Building a Nanobody Against a Polymerase III Finger Domain, One Mutation at a Time

The target is the finger domain of the DNA polymerase III alpha subunit from Prevotellaceae, and the binder is a 120-residue nanobody.

Target sequence: MNRMTENKAEQMLAFFADKINLDNLPLDDQPTYDLFQRADTDGIFIMESDWDKYDLLQIKPKNFDELTATIAMSHGLAINPYIYTYIKIKKIKPFTYPRFTEIPKIKEILGDTHGMLLWKEQKEEILDYIASLSDEEKENYNMAIKIVLQEIELRSKSLSNRKFFRNRALLCYKLAYIKAHMPEDFENWRTNSLSATA
Starting nanobody: QVKLQQSGGGLVQPGGSLRLSCAASESDFESIHKGWYRQAPGNQRELVATIDEDGLTAYADSVKGRFTISRDNAKNTVYLQMNNLEPGDTAVYYCNLIEEDPFFDPNFYWGQGTQVTVSS

Predicted structure:
């Protein structure tokens, strides 16, 4: 039961590059997201554990931003309590949850995570935006700024690097694309390469 | 106020078995997730097993095949059957029940912890 390593994942991508243009994959391929939503992820780098599959079945990511968030919440540490809040927010419209900000620019910054603060980049953009506000604007948004700053304080040590996780999500997406569209070739390569190499 | 009561820990020989129980104080309480965590000295608390409201389970690699999570939703109780115990399973075990809230973050309830010791 060998897990896919990053090196093996890159070798698989190189092997399939003659068959699929992996450099220009559309990131909206529905069969690929169907694969993640049913947790058919054996052979998909960093998405093979029971925890990963459990989270995929709960979240059912439908686009690349959601896939990236899923990987970041699942792979970073032990159980991330924010995954349960993320699942709820996907079922209801973003920003109807009472603790989220009403500030339009901050809603925009948190848009790819449905209003949740997940990325270090989001924290930096929010802090820069707040610093750019006049005293009058800060007074107008007083309570919303207070709530956002409390969330930043709570989350700062847990925030993930968005660029890092988008790169990992792209690797996972390409592997899943191959599996979704060429499942026999995918499985043949995986069983021959993973069991043959130590 | 929901309180969780754990039972079933103790001292056991390698290869032995234990069954942990964790029950909520209120029978009308219904959780969306139930889980078991463990924490050995010097380590972070780690998730061992979880079960959702539909009965879907997941396990840490280190316990898969040896531990079985189960639940009794009518009693708001979660169980952990631990077979073929090893010294590396020695830890304080905590149950966790998660209650969905329609407008706020889910409510997390933790048991008091129970010691499991597998003597070498």

Everything said here about structure and binding comes from computer prediction; nothing was measured in a lab.

The first mutant carried I98F, in CDR3 (residues are counted straight along each chain, not by an antibody scheme). Binding to the target after this mutation was predicted to be much reduced, so I98 stayed. In the starting design, I98 rested against the target's Y84. The model gave no settled placement for F98, so its contacts can't be read. One plausible reason is size: phenylalanine is bulkier than isoleucine, and the space beside Y84 may not accommodate it.

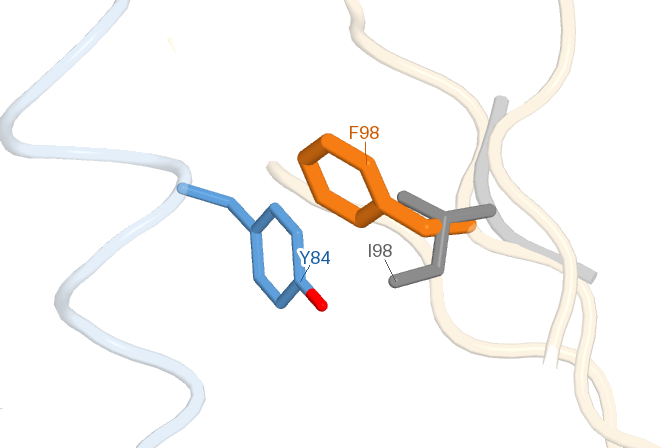
I98F laid onto the earlier design's pose, near target residue Y84, with the old side chain in gray, the new one in orange and the target in blue. The close-ups each come from a single predicted structure, whose polar contacts are dashed; the description keeps to bonds found in a majority of the models.

Next came D52N, in CDR2. In this mutant, the interaction with the target was predicted to be greatly strengthened, and N52 was carried forward into the running best. D52 had touched the target's Y54 and hydrogen-bonded to its Q58, and N52 did both as well. Elsewhere, the binder's F104 lost a backbone hydrogen bond to Y97, and D105 lost its salt bridge with R99. The contact list therefore doesn't explain the gain. What did change is charge: a neutral amide may sit more comfortably than a carboxylate beside two uncharged polar residues.

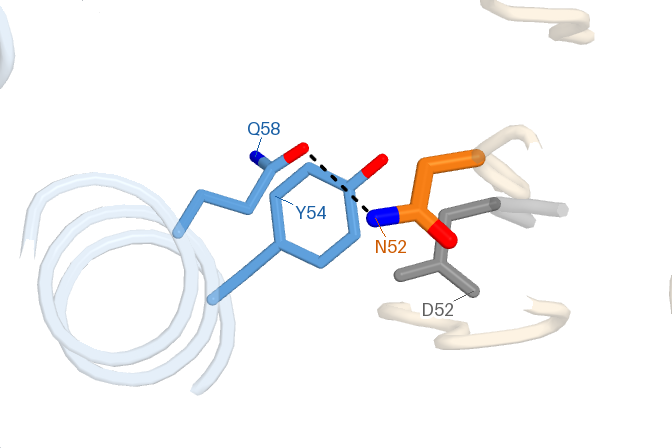
D52N, shown with target residues Y54 and Q58.

The third mutant was H33W, in CDR1. Think of it as a predicted downgrade to binding, a plain one, so H33 stayed. In the running best, H33 touched both Y54 and Y84 of the target and hydrogen-bonded to each. W33 held no steady contact with the target at all. Tryptophan is much larger than histidine, and probably could not settle into the same space between the two tyrosines.

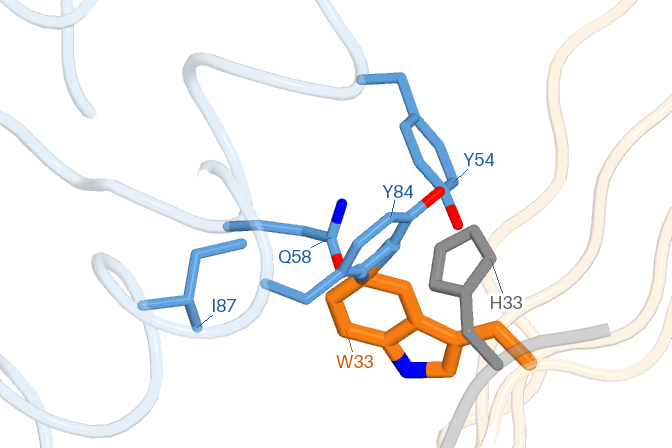
H33W, shown with target residues Y54, Q58, Y84 and I87.

A58L + P102E followed, pairing a CDR2 position with one in CDR3. Set against the running best, this mutant was predicted to be a far weaker binder, and neither mutation was kept. A58 lay against D50, W51 and Y54 of the target, while P102 made a backbone hydrogen bond to K88. Neither new residue had a reliable modelled position, so the contacts can't say which mutation did the harm. Leucine's extra bulk in a spot filled by small alanine is one possible cause.

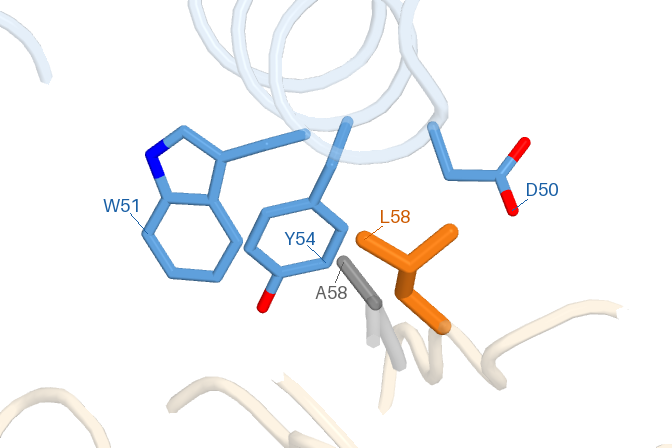
A58L, shown with target residues D50, W51 and Y54.

The next mutant combined H33E in CDR1 with Y59R in CDR2. Set against the running best, its predicted binding was indistinguishable, so the running best stood. E33 reproduced H33's contacts and hydrogen bonds with Y54 and Y84. At position 59, the tyrosine's backbone hydrogen bond to D50 disappeared, and R59 only grazed D50 and W51. Glutamate is polar and can hydrogen-bond as histidine does, which fits the preserved contacts at 33.

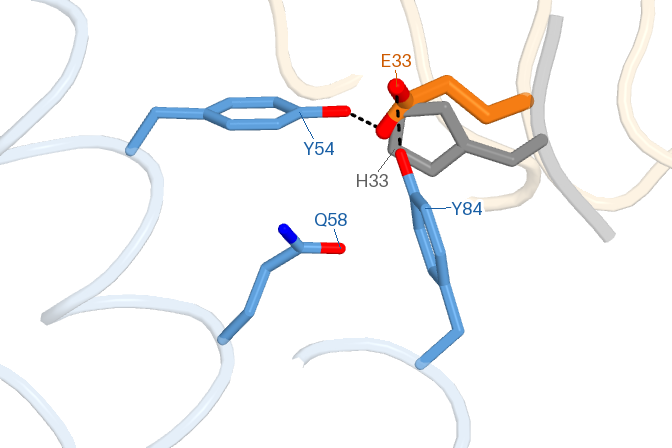
H33E, shown with target residues Y54, Q58 and Y84.

D101Q + P106M placed two mutations in CDR3. Binding to the target was predicted to be essentially unchanged, and the running best stayed as it was. D101 had offered a backbone hydrogen bond to K88, and Q101 had no lasting contact. M106 took over P106's place against Y84 and T85. Around them, the binder's F104 gained a backbone hydrogen bond to T85 and a contact with K88, and N52 now touched Q58, while H33 drew away from Y54. These gains and losses may have roughly cancelled.

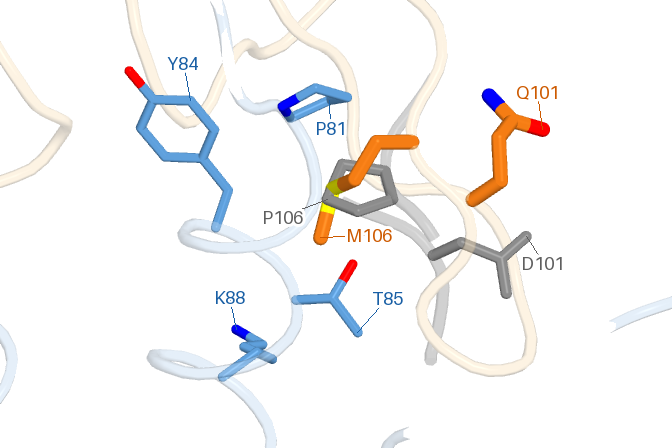
P106M and D101Q, shown with target residues P81, Y84, T85 and K88.

H33Y returned to CDR1. In this mutant, the interaction with the target was predicted to be preserved, with no advantage that would displace H33. Y33 kept the contact with Y84 but gave up Y54, and formed a hydrogen bond to Q58 instead. Tyrosine is both aromatic and polar, so it could plausibly trade one set of favorable contacts for another.

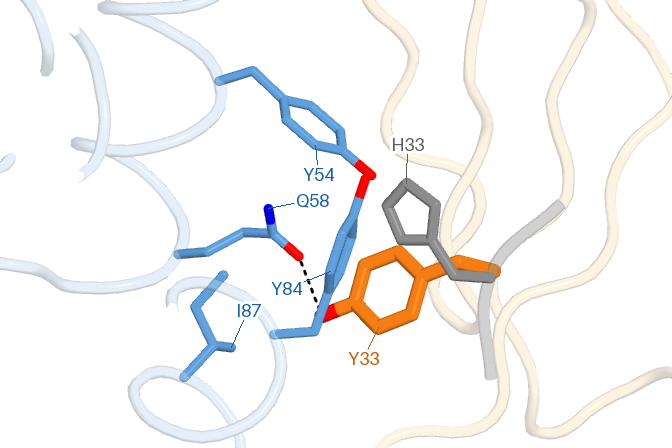
H33Y, shown with target residues Y54, Q58, Y84 and I87.

Y59W tested CDR2 on its own. Think of it as a predicted downgrade to binding, and a large one; Y59 was retained. The backbone hydrogen bond from position 59 to D50 was lost, leaving W59 with only slight contact with D50 and W51. Yet R59 had shown the same loss in a mutant that held its ground, so that bond alone doesn't explain the drop. Tryptophan's bulk may be the greater problem.

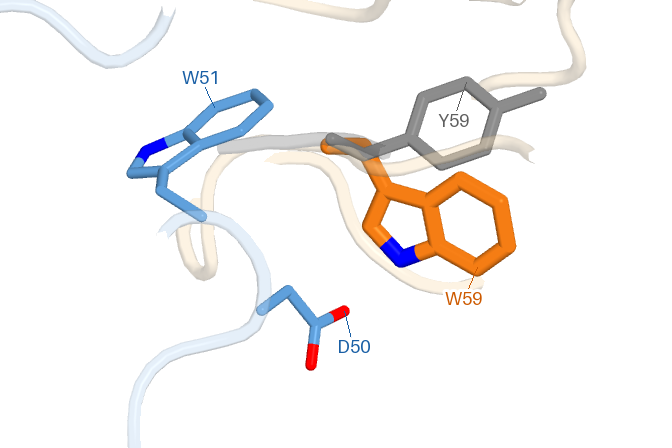
Y59W, shown with target residues D50 and W51.

N52S + Y59V changed two CDR2 positions. Set against the running best, this mutant was predicted to be a weaker binder, and both original residues stayed. N52 had touched Y54 and hydrogen-bonded to Q58. S52 stayed against Y54 and made a backbone hydrogen bond to it, but the bond to Q58 was gone, perhaps because serine is shorter. V59 lost the backbone hydrogen bond to D50, and H33 lost its contacts with Y54, though L56 newly touched Q58. The two mutations' effects can't be separated.

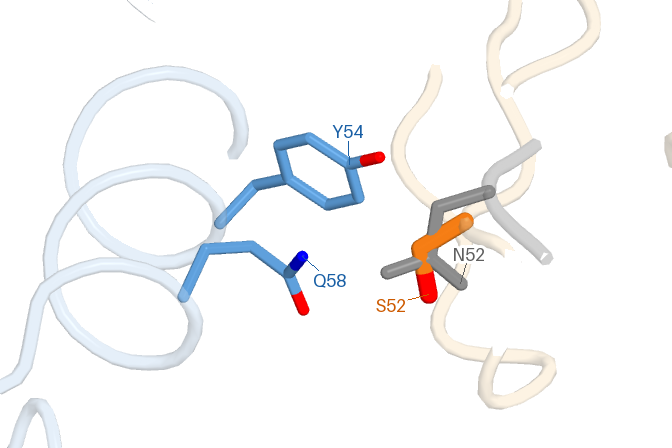
N52S, shown with target residues Y54 and Q58.

L56W was another CDR2 mutation. Set against the running best, its predicted binding was far inferior, so L56 remained. Strikingly, W56 still lay against Y54 and L57, just as L56 had. The only recorded loss was nearby, where Y59 gave up its backbone hydrogen bond to D50. The contacts don't account for so large a drop; crowding by the bigger ring system is a reasonable guess.

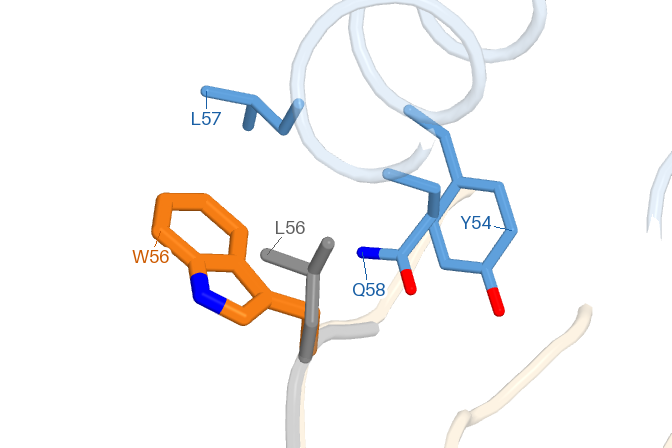
L56W, shown with target residues Y54, L57 and Q58.

F104E swapped an aromatic residue in CDR3 for a charged one. Binding to the target was predicted to be about the same afterward, and F104 stayed. In this version of the running best, F104 made only light contact with K88 and R99, and E104 made no lasting contact. Glutamate's negative charge might have been expected to suit those two positive residues, but no steady pairing appeared. With so little contact to lose, a flat result is unsurprising.

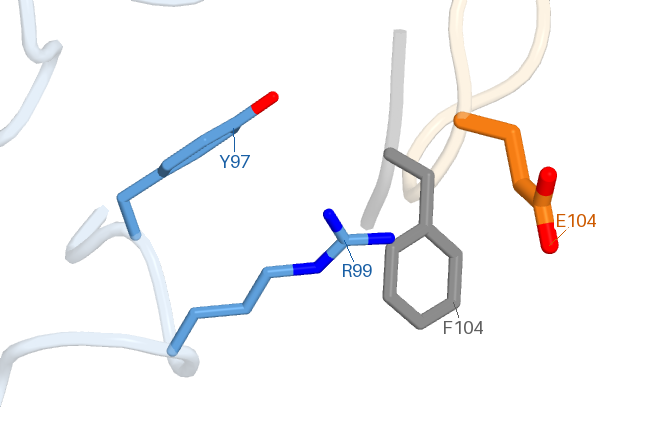
F104E, shown with target residues Y97 and R99.

E100V + F108Q changed both ends of the CDR3 contact region. In this mutant, the interaction with the target was predicted to be strengthened, and both mutations joined the running best. E100 had only skimmed K88, whereas V100 nestled against Y84, T85 and K88. F108 had rested on P81 and Y84, and Q108 kept just a light touch on I79 and P81. P102 also gained contacts with K88 and I92, and N52 with Q58. Valine's uncharged, greasy side chain probably suits the face of Y84 better than glutamate, but the pair was tested together, so the credit can't be assigned.

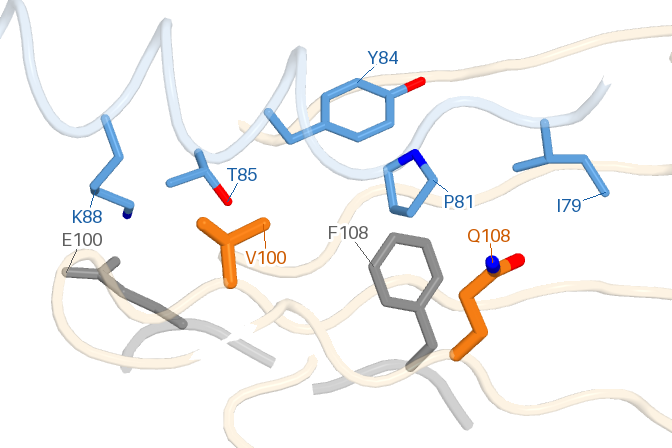
E100V and F108Q, shown with target residues I79, P81, Y84, T85 and K88.

H33G + A58P joined CDR1 and CDR2 changes. Think of this mutant as a predicted downgrade to binding; neither mutation was kept. H33, which now rested on Y84 alone, gave way to a glycine that hardly met it. P58 kept A58's contacts with D50, W51 and Y54. Nearby, Y37 and L47 gained hydrogen bonds to the target's backbone at I79 and L77, while T50 lost W51 and N52 lost its backbone bond to Y54. Glycine has no side chain to fill the space, a likely part of the cost, though A58P may have contributed.

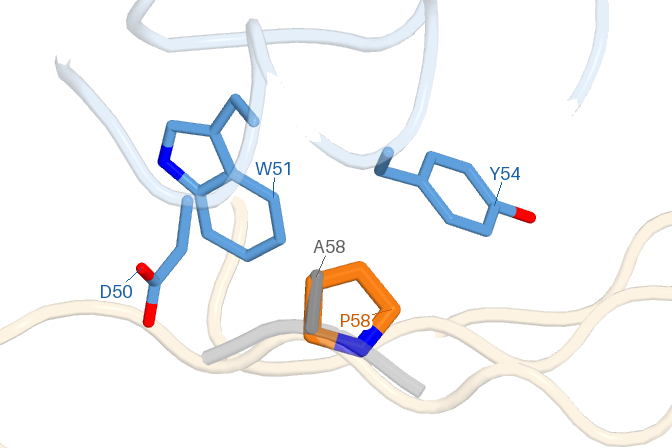
A58P, shown with target residues D50, W51 and Y54.

F103Y made a small change in CDR3, adding a hydroxyl group. Set against the running best, the mutant was predicted to be an equivalent binder, and F103 stayed. Both residues rested on P98 and made a backbone hydrogen bond to R99. The one difference was P102's lost contact with K88. The two side chains share an aromatic ring, which fits the even result.

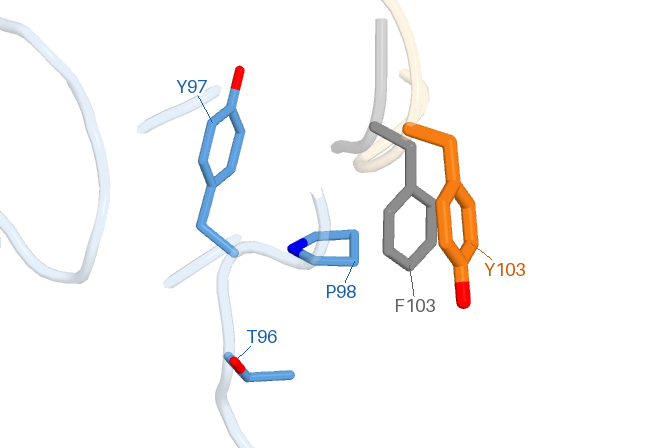
F103Y, shown with target residues T96, Y97 and P98.

D28I + T50S paired CDR1 with CDR2. Set against the running best, the predicted binding was superior, and both mutations were carried forward. Neither D28 nor I28 held a steady contact with the target. T50 had touched W51 and Y54, and S50 kept only Y54. The gains were elsewhere: I32 moved against Y84 and I87, and F104 formed a backbone hydrogen bond to T85. P102 lost K88 and I92, and F103 lost P98. Replacing a charged residue with a greasy one in CDR1 may have helped I32 settle, but that is an inference, and the two mutations were not separated.

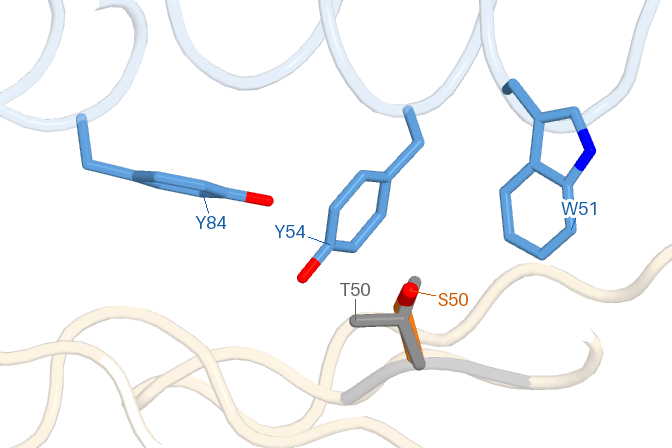
T50S, shown with target residues W51, Y54 and Y84.

That last mutant was the overall best, predicted to bind far better than the starting nanobody. It carries D28I, T50S, D52N, E100V and F108Q.

Final nanobody: QVKLQQSGGGLVQPGGSLRLSCAASESIFESIHKGWYRQAPGNQRELVASINEDGLTAYADSVKGRFTISRDNAKNTVYLQMNNLEPGDTAVYYCNLIEVDPFFDPNQYWGQGTQVTVSS

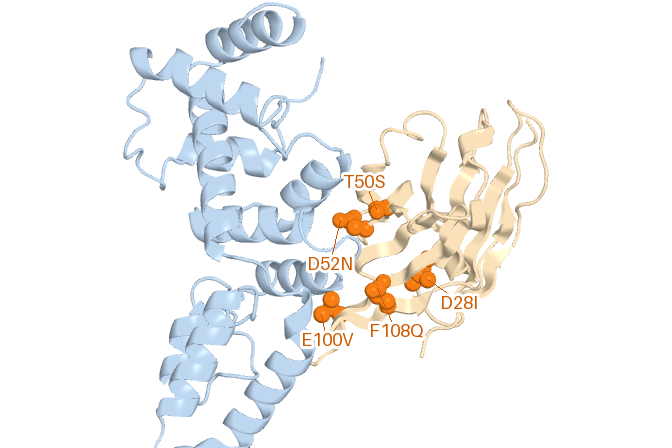
The whole final complex, with the target in pale blue, the binder in pale orange and the side chains that differ from the start as orange spheres.

What does this target want from a binder? The predictions favor a compact, mostly uncharged surface around Y54 and Y84. At 98, keep isoleucine against Y84; phenylalanine fared much worse. At 56, keep leucine against Y54 and L57, and at 59 avoid tryptophan. Position 52 favors asparagine, neutral and able to reach Q58; serine fared worse, though alongside Y59V. Position 33 wants a medium-sized polar side chain: histidine and tyrosine served equally, as did glutamate alongside Y59R, while tryptophan was too much and glycine, tested with A58P, probably too little. Small alanine at 58 looks sensible, but its replacements were only tested in pairs. Valine at 100 is promising, with the same caution.

Charge still has its uses at the edges. In the final model, D61 pairs with R3, K64 with D50, E53 with K91 and D105 with R99, although D105 also sits near the like-charged E151. None of these four was mutated, so their worth is untested. F104 touches a broad patch from K88 to P98 in the final model, yet glutamate there cost nothing in an earlier background, so its importance remains open. Above all, the predictions advise against adding bulk where the fit is already close, even when the listed contacts seem to survive.